Antibody mutations against a phage tail terminator protein

A lone tryptophan on a strand stands out in this site, which also takes in helices and loops of a phage tail terminator family protein from Paenibacillus. The binder is an antibody Fv with a heavy chain (HC) and a light chain (LC). All structures and binding outcomes here are computed predictions, with nothing measured.

Target: MPQVNFNDVRYAVHAALDAAFPDIEIMGEEIKQGLTPPCFFVRFLESEHMRLIGRRYMRYHPMVIRYYAVDQTNESMYRMAEDLTRILEWISISGALAKGTGIRFEIVDGVLHFFVEYNFHVIKTKEPETKMNHIKQEGRLK

Starting design: VH: EVQLQQSGAELVRPGASVKLSCTASGFTSDNDLFHWVKQRPEQGLEWIGRIFLLLGTTRYAPKFQDKATITADTSSNTAYLQLSSLTSEDTAVYYCTRSEIANPTILDYWGQGTTLTVSS VL: DIQMTQTTSSLSASLGDRVTISCRASQDIYKHLNWYQQKPDGTVKLLIYYANKLQSGVPSRFSGSGSGTDYSLTISNLEQEDIATYFCQQVGYKPWTFGGGTKLEIK

Co-folded model of the target and the binder:
Amino acid sequence: MPQVNFNDVRYAVHAALDAAFPDIEIMGEEIKQGLTPPCFFVRFLESEHMRLIGRRYMRYHPMVIRYYAVDQTNESMYRMAEDLTRILEWISISGALAKGTGIRFEIVDGVLHFFVEYNFHVIKTKEPETKMNHIKQEGRLK
Amino acid sequence: EVQLQQSGAELVRPGASVKLSCTASGFTSDNDLFHWVKQRPEQGLEWIGRIFLLLGTTRYAPKFQDKATITADTSSNTAYLQLSSLTSEDTAVYYCTRSEIANPTILDYWGQGTTLTVSS
Amino acid sequence: DIQMTQTTSSLSASLGDRVTISCRASQDIYKHLNWYQQKPDGTVKLLIYYANKLQSGVPSRFSGSGSGTDYSLTISNLEQEDIATYFCQQVGYKPWTFGGGTKLEIK
């Protein structure tokens, strides 16, 4: 199967937010002009790979969801954080369920920052061997 | 196993309103979305809209925006479809179906359908 | 709106046959496609989701394939209980839309 890419994960998070909050616009790129609350902004943080055994890797997809509330109250942002925790606990990425982990939030300058990551085991495809060279016979360990 | 039980057949006059119901039983939760689908022989299947039980939020296909109102009672796991200003074009079988928030696009359980006939 | 076309409205086949039902989207739907079975009594059941993933409890003789705009449902080793109408549905863009259906009959 093709590996899950960043846009597959992004689409899955967008689909979950749209399913739960159809009236809240999801911004795809960083803000270029003034915001119109309510809205979400979804962004990846740093991604990394951790080698497990052989050609197996764990890919980490940490994300932040920023929520710009109409009323900018702590009460509404705490409620959204609780709702997001329930909604993003499981999402479907390319037809497969993925569990949200590393969930935490913070409020900075009246904006909710909600953190979640979706991690996958991936298997690197083996390159074709040549008659000489190079060979590489097995995946590598960290 | 989830089971969706829909209300019985309806015969109504043009211009009236009707409210159809769909009750879920079995392994269910407020993380479910309830969807309504209209079926006519010549128009096929049409997705009307849905409600997310946890938050009560709805979305409609544009064609049904002014025709349909979807509501729910979370205490009884029941979703409702209200159709207003009925015409002969509303004569159809109406299905309820559900998805989980984790798989919101996957309509995995369907009710038995409710036949609505709009006739003078 | 995305138009979903099932050009074959009716199909006859023999028990044991391999049958393929086609579904075409008016634009790329990125494998966000489901297949449903509607029995003659009106009962509807999900068969396939995300173009090629088999729903739990569905016999493995059902399979799905496709990408982009072209998708298909294959039934291998056709059985009597497979008499039904089969619908595709795209769920990539709202409003979600269905194909017109393909009625499968046994010779």

Numbering runs sequentially along each chain. Each step is compared with the template, the best design so far, which stays unchanged unless a replacement is stated.

Step 1. Assume HC Ile101 to Leu were introduced in CDR-H3, where the isoleucine rests on target Ala19 and Ala20. Is binding predicted to drop?

Result: Yes, sharply, and no reliable pose emerges. Leucine is equally large and hydrophobic but branches farther out, so this helical patch probably selects for shape.

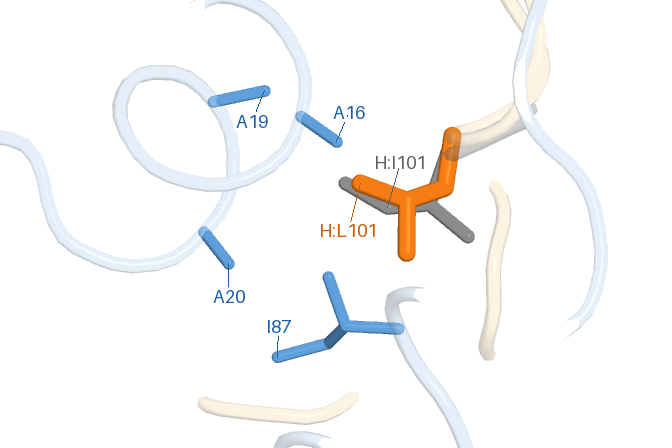
HC Ile101 to Leu near target Ala16, Ala19, Ala20 and Ile87, with the old side chain gray, the new one orange and target residues blue. In every panel, a dashed line is a polar contact in that particular model; some don't hold up in repeat predictions, and the text doesn't count them.

Step 2. HC Asp30 in CDR-H1 forms a salt bridge with target Arg86. Briefly: Asp30 to Glu and predicted binding?

Result: Essentially no effect. Glutamate keeps the bridge, suggesting that the flexible arginine accommodates either length of acid.

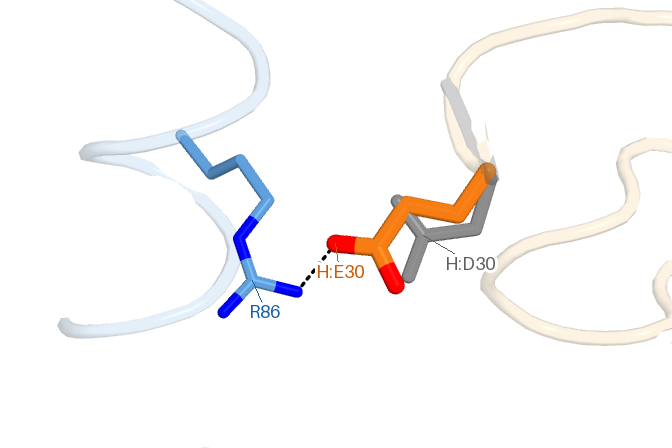
HC Asp30 to Glu beside target Arg86.

Step 3. In CDR-H2, HC Phe52 covers target Ala20 and Ile87, HC Thr57 hydrogen-bonds to the Ala20 backbone, and HC Arg59 pairs with target Asp18. The latter two also touch target Pro22. Does Phe52 to Ala, Thr57 to Phe and Arg59 to Ser represent a predicted improvement?

Result: No, a large regression, without a dependable pose. An aromatic ring, a hydroxyl and a charge disappear from their positions together, so no single loss can be blamed.

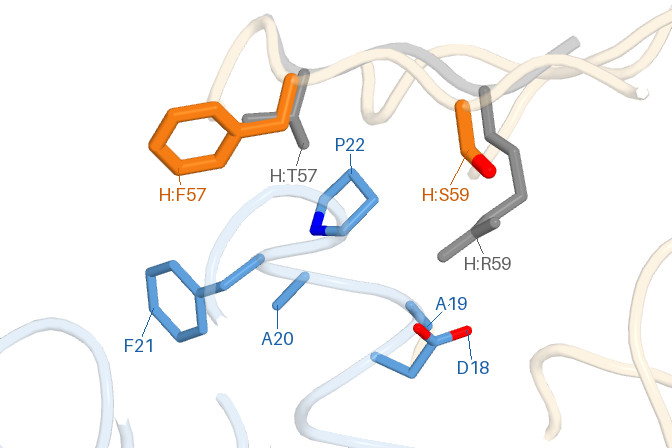
HC Thr57 to Phe and Arg59 to Ser near target Asp18 through Pro22.

Step 4. Assume HC Leu54 to Tyr were introduced in CDR-H2, where the leucine leans on target Arg86. Is binding predicted to drop?

Result: No, it is predicted to rise, and this becomes the template. Tyrosine lies against target Asp83 and Arg86 and hydrogen-bonds to Asp83, while HC Asn31 gains a hydrogen bond to Arg86. A ring tipped with a hydroxyl seems well suited to this charged stretch of helix.

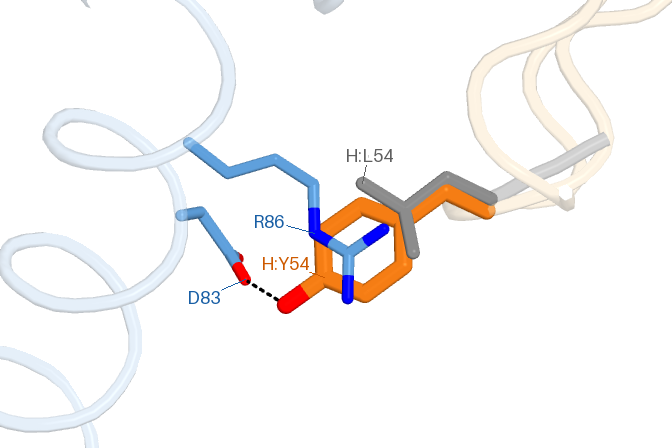
HC Leu54 to Tyr beside target Asp83 and Arg86.

Step 5. HC Tyr54 bonds to target Asp83, HC Thr57 bonds to the target Ala20 backbone, and HC Ile101 contacts target Ala19, Ala20 and Ile87. Briefly: Tyr54 to Trp, Thr57 to Ser, Ile101 to Val and predicted binding?

Result: The combination impairs it greatly. Serine preserves threonine's contacts. Tryptophan reaches Ile87 but loses the Asp83 hydrogen bond, valine only grazes the target, and HC Phe52 slips off Ile87. The lost bond and looser packing may both contribute.

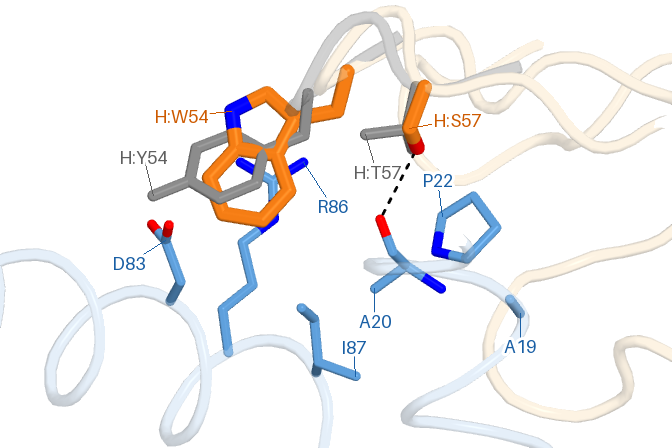
HC Tyr54 to Trp and Thr57 to Ser near target Ala19, Ala20, Pro22, Asp83, Arg86 and Ile87.

Step 6. HC Arg59 and LC Lys94, in CDR-L3, both form salt bridges with target Asp18. Does Arg59 to Lys with Lys94 to Thr represent a predicted improvement?

Result: Yes, an improvement, and the new template. Lys59 keeps the bridge, Thr94 makes no lasting contact, and HC Arg50 now pairs with Asp18. HC Leu33 also meets target Ala19, and the LC Val91 backbone bonds to target Tyr11. Less crowding of positive charge around Asp18 may help, though neither mutation is tested alone.

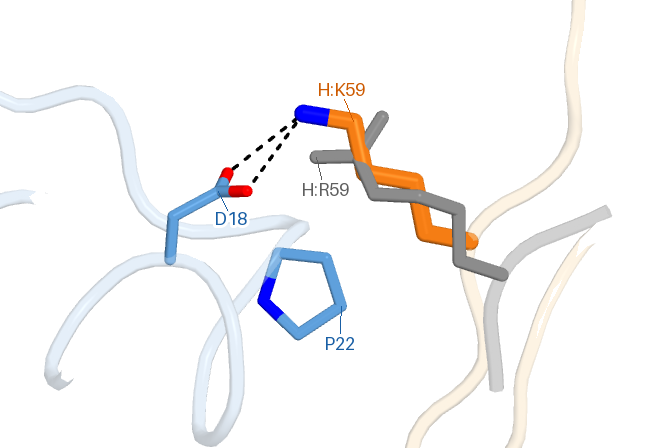
HC Arg59 to Lys beside target Asp18 and Pro22.

Step 7. Assume HC Asn31 to Leu were introduced in CDR-H1, where the asparagine hydrogen-bonds to target Arg86. Is binding predicted to drop?

Result: No, it is predicted to stay about level. Leucine rests against Arg86, and the LC Val91 bond to target Tyr11 disappears. Nonpolar contact with the arginine apparently offsets what is lost.

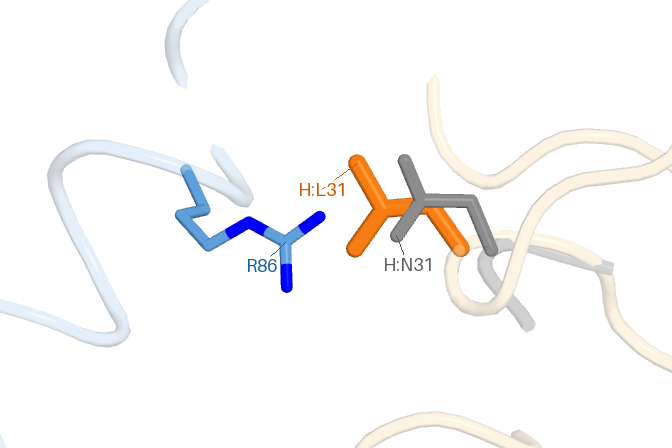
HC Asn31 to Leu beside target Arg86.

Step 8. HC Tyr54 touches target Asp83 and Arg86, while LC Tyr50 in CDR-L2 lies along target Ser94 and Gly95, hydrogen-bonding to the serine. Briefly: Tyr54 to Asp, Tyr50 to His and predicted binding?

Result: The pair impairs it severely, and the antibody docks differently. Asp54 pairs with target Arg10, and His50 only brushes target Thr36. Repulsion from Asp83 and weaker coverage of the loop could each disfavor the earlier pose.

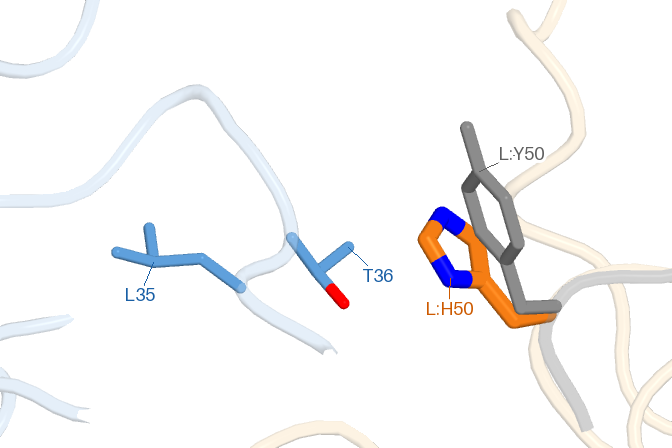
LC Tyr50 to His near target Leu35 and Thr36, with the old binder laid onto the new pose.

Step 9. HC Pro104 in CDR-H3 sits against target Ala19. Does the Pro104 to Leu variant represent a predicted improvement?

Result: No, predicted binding is neither better nor worse. Leucine also reaches target Ala15, and HC Asn103 meets target Leu97. However, HC Leu33 and Ile101 lose Ala19, and Ile101 loses Ala20, so gains and losses seem to cancel.

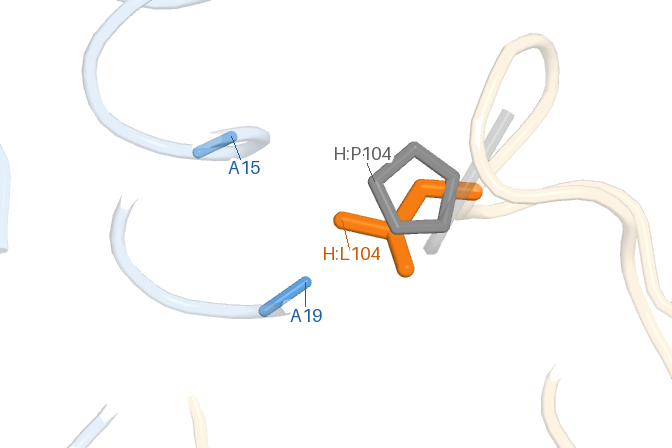
HC Pro104 to Leu beside target Ala15 and Ala19.

Step 10. HC Arg50 in CDR-H2 binds the side chain and backbone of target Asp18, HC Phe52 covers target Ala20 and Ile87, and framework LC Tyr49 touches target Gly95. Assume Arg50 to Ile, Phe52 to His and Tyr49 to Thr were introduced. Is binding predicted to drop?

Result: Yes, steeply, with no trustworthy pose. Isoleucine cannot form a salt bridge, histidine is more polar than phenylalanine, and threonine has less reach than tyrosine. Any of these could matter.

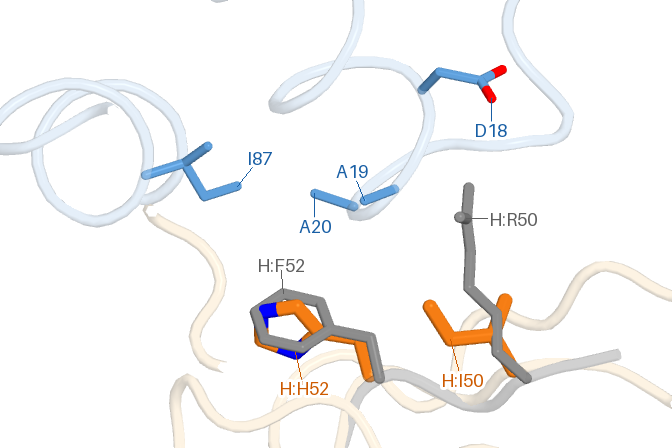
HC Phe52 to His and Arg50 to Ile near target Asp18, Ala19, Ala20 and Ile87.

Step 11. HC Lys59 contacts target Asp18 and Pro22, HC Pro104 meets target Ala19, and LC Tyr49 meets target Gly95. Briefly: Lys59 to Asn, Pro104 to His, Tyr49 to Arg and predicted binding?

Result: The set impairs it heavily, leaving the pose uncertain. Removing a partner for Asp18 while putting polar groups at nonpolar contacts is a plausible cause, but the effects cannot be separated.

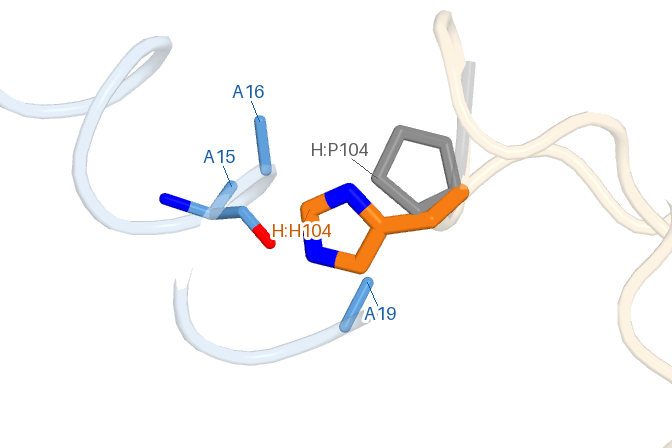
HC Pro104 to His near target Ala15, Ala16 and Ala19, with the variant laid onto the earlier design's pose.

Step 12. HC Phe52 covers target Ala20 and Ile87, and LC His32 in CDR-L1 rests against target Tyr11. Does Phe52 to Ile with His32 to Asp represent a predicted improvement?

Result: No, a large regression, with no convincing placement. Both positions lose flat rings that probably suit their partners. Every Phe52 replacement so far is predicted to bind far worse, though always alongside other mutations.

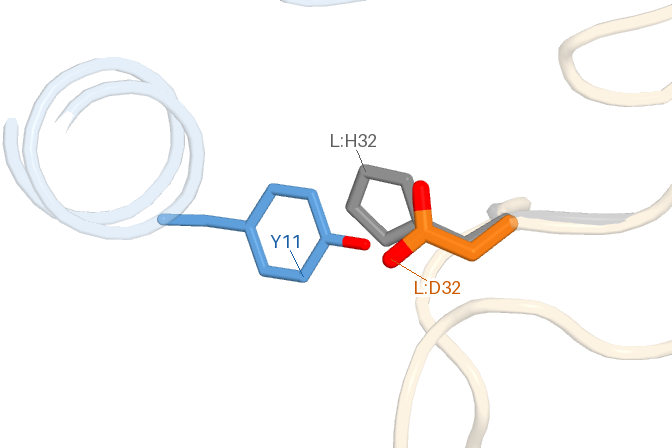
LC His32 to Asp near target Tyr11, with the variant laid onto the earlier design's pose.

Step 13. Assume HC Tyr54 to Leu and HC Ile101 to Pro were introduced. The tyrosine engages target Asp83 and Arg86, and the isoleucine target Ala19, Ala20 and Ile87. Is binding predicted to drop?

Result: Yes, substantially, and no firm pose is found. The starting design docks with Leu54, so suspicion falls mainly on proline, which is shorter than isoleucine and constrains the loop's backbone.

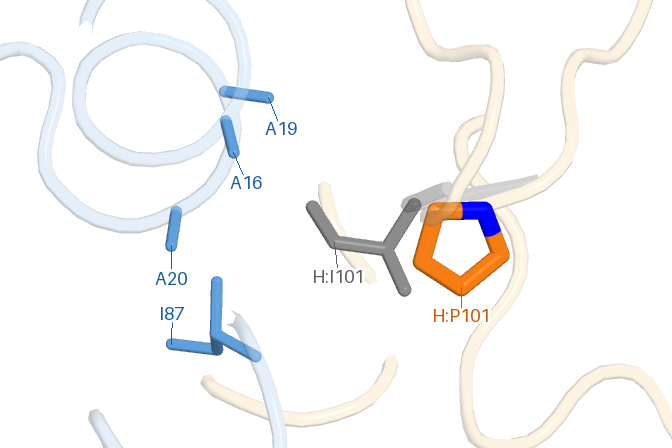
HC Ile101 to Pro near target Ala16, Ala19, Ala20 and Ile87.

Step 14. HC Asn31 bonds to target Arg86, HC Lys59 contacts target Asp18 and Pro22, and HC Ile106 in CDR-H3 has no stable target contact. Briefly: Asn31 to Leu, Lys59 to Arg, Ile106 to Ala and predicted binding?

Result: The combination improves it and becomes the template. Leu31 lies against Arg86, Arg59 keeps lysine's contacts, and Ala106 stays clear of the target. HC Asn103 trades its hydrogen bond to target Ser92 for packing. These contacts do not explain the gain. Leu31 alone was neutral, which hints at a role for arginine or an indirect effect of alanine on the loop.

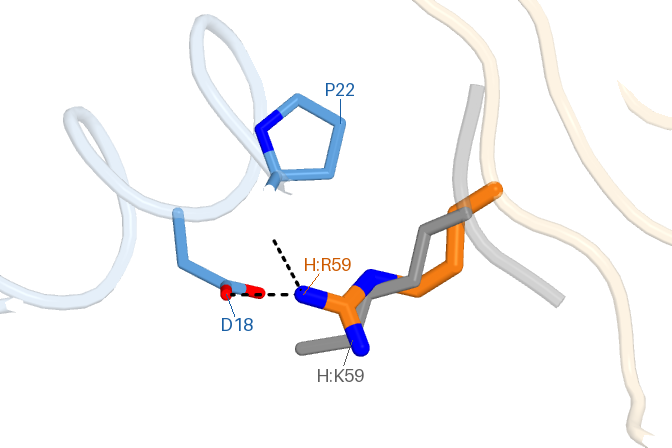
HC Lys59 to Arg beside target Asp18 and Pro22.

This design is the best overall, with a confidently modelled interface and far better predicted binding than the start. It carries HC Asn31 to Leu, Leu54 to Tyr and Ile106 to Ala, plus LC Lys94 to Thr.

Final design: VH: EVQLQQSGAELVRPGASVKLSCTASGFTSDLDLFHWVKQRPEQGLEWIGRIFLYLGTTRYAPKFQDKATITADTSSNTAYLQLSSLTSEDTAVYYCTRSEIANPTALDYWGQGTTLTVSS VL: DIQMTQTTSSLSASLGDRVTISCRASQDIYKHLNWYQQKPDGTVKLLIYYANKLQSGVPSRFSGSGSGTDYSLTISNLEQEDIATYFCQQVGYTPWTFGGGTKLEIK

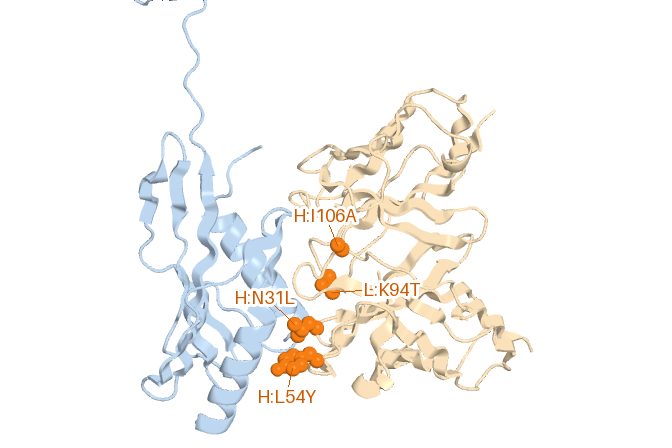
The final complex, with the target pale blue, the binder pale orange and side chains that differ from the start as orange spheres.

The predictions favor closely fitted hydrophobic side chains over target Ala19, Ala20 and Ile87, particularly isoleucine at HC 101 and probably phenylalanine at HC 52. Target Asp83 and Arg86 suit tyrosine at HC 54, with either acid at HC 30. Target Asp18 is well served by arginine at HC 50 and arginine or lysine at HC 59, without needing lysine at LC 94. HC 31 and 104 tolerate leucine.

The best design also retains HC Thr57's bond to the target Ala20 backbone, HC Ala102 against target Trp90 and Ser92, LC His32 at target Tyr11, and LC Tyr49 and Tyr50 at target Gly95, though none is tested alone. The clearest change to avoid is reshaping HC Ile101, even to leucine. On the weaker evidence of combined mutations, the predictions also discourage removing the interface rings, placing an acid near Asp83, or stripping the HC's positive charges from around Asp18.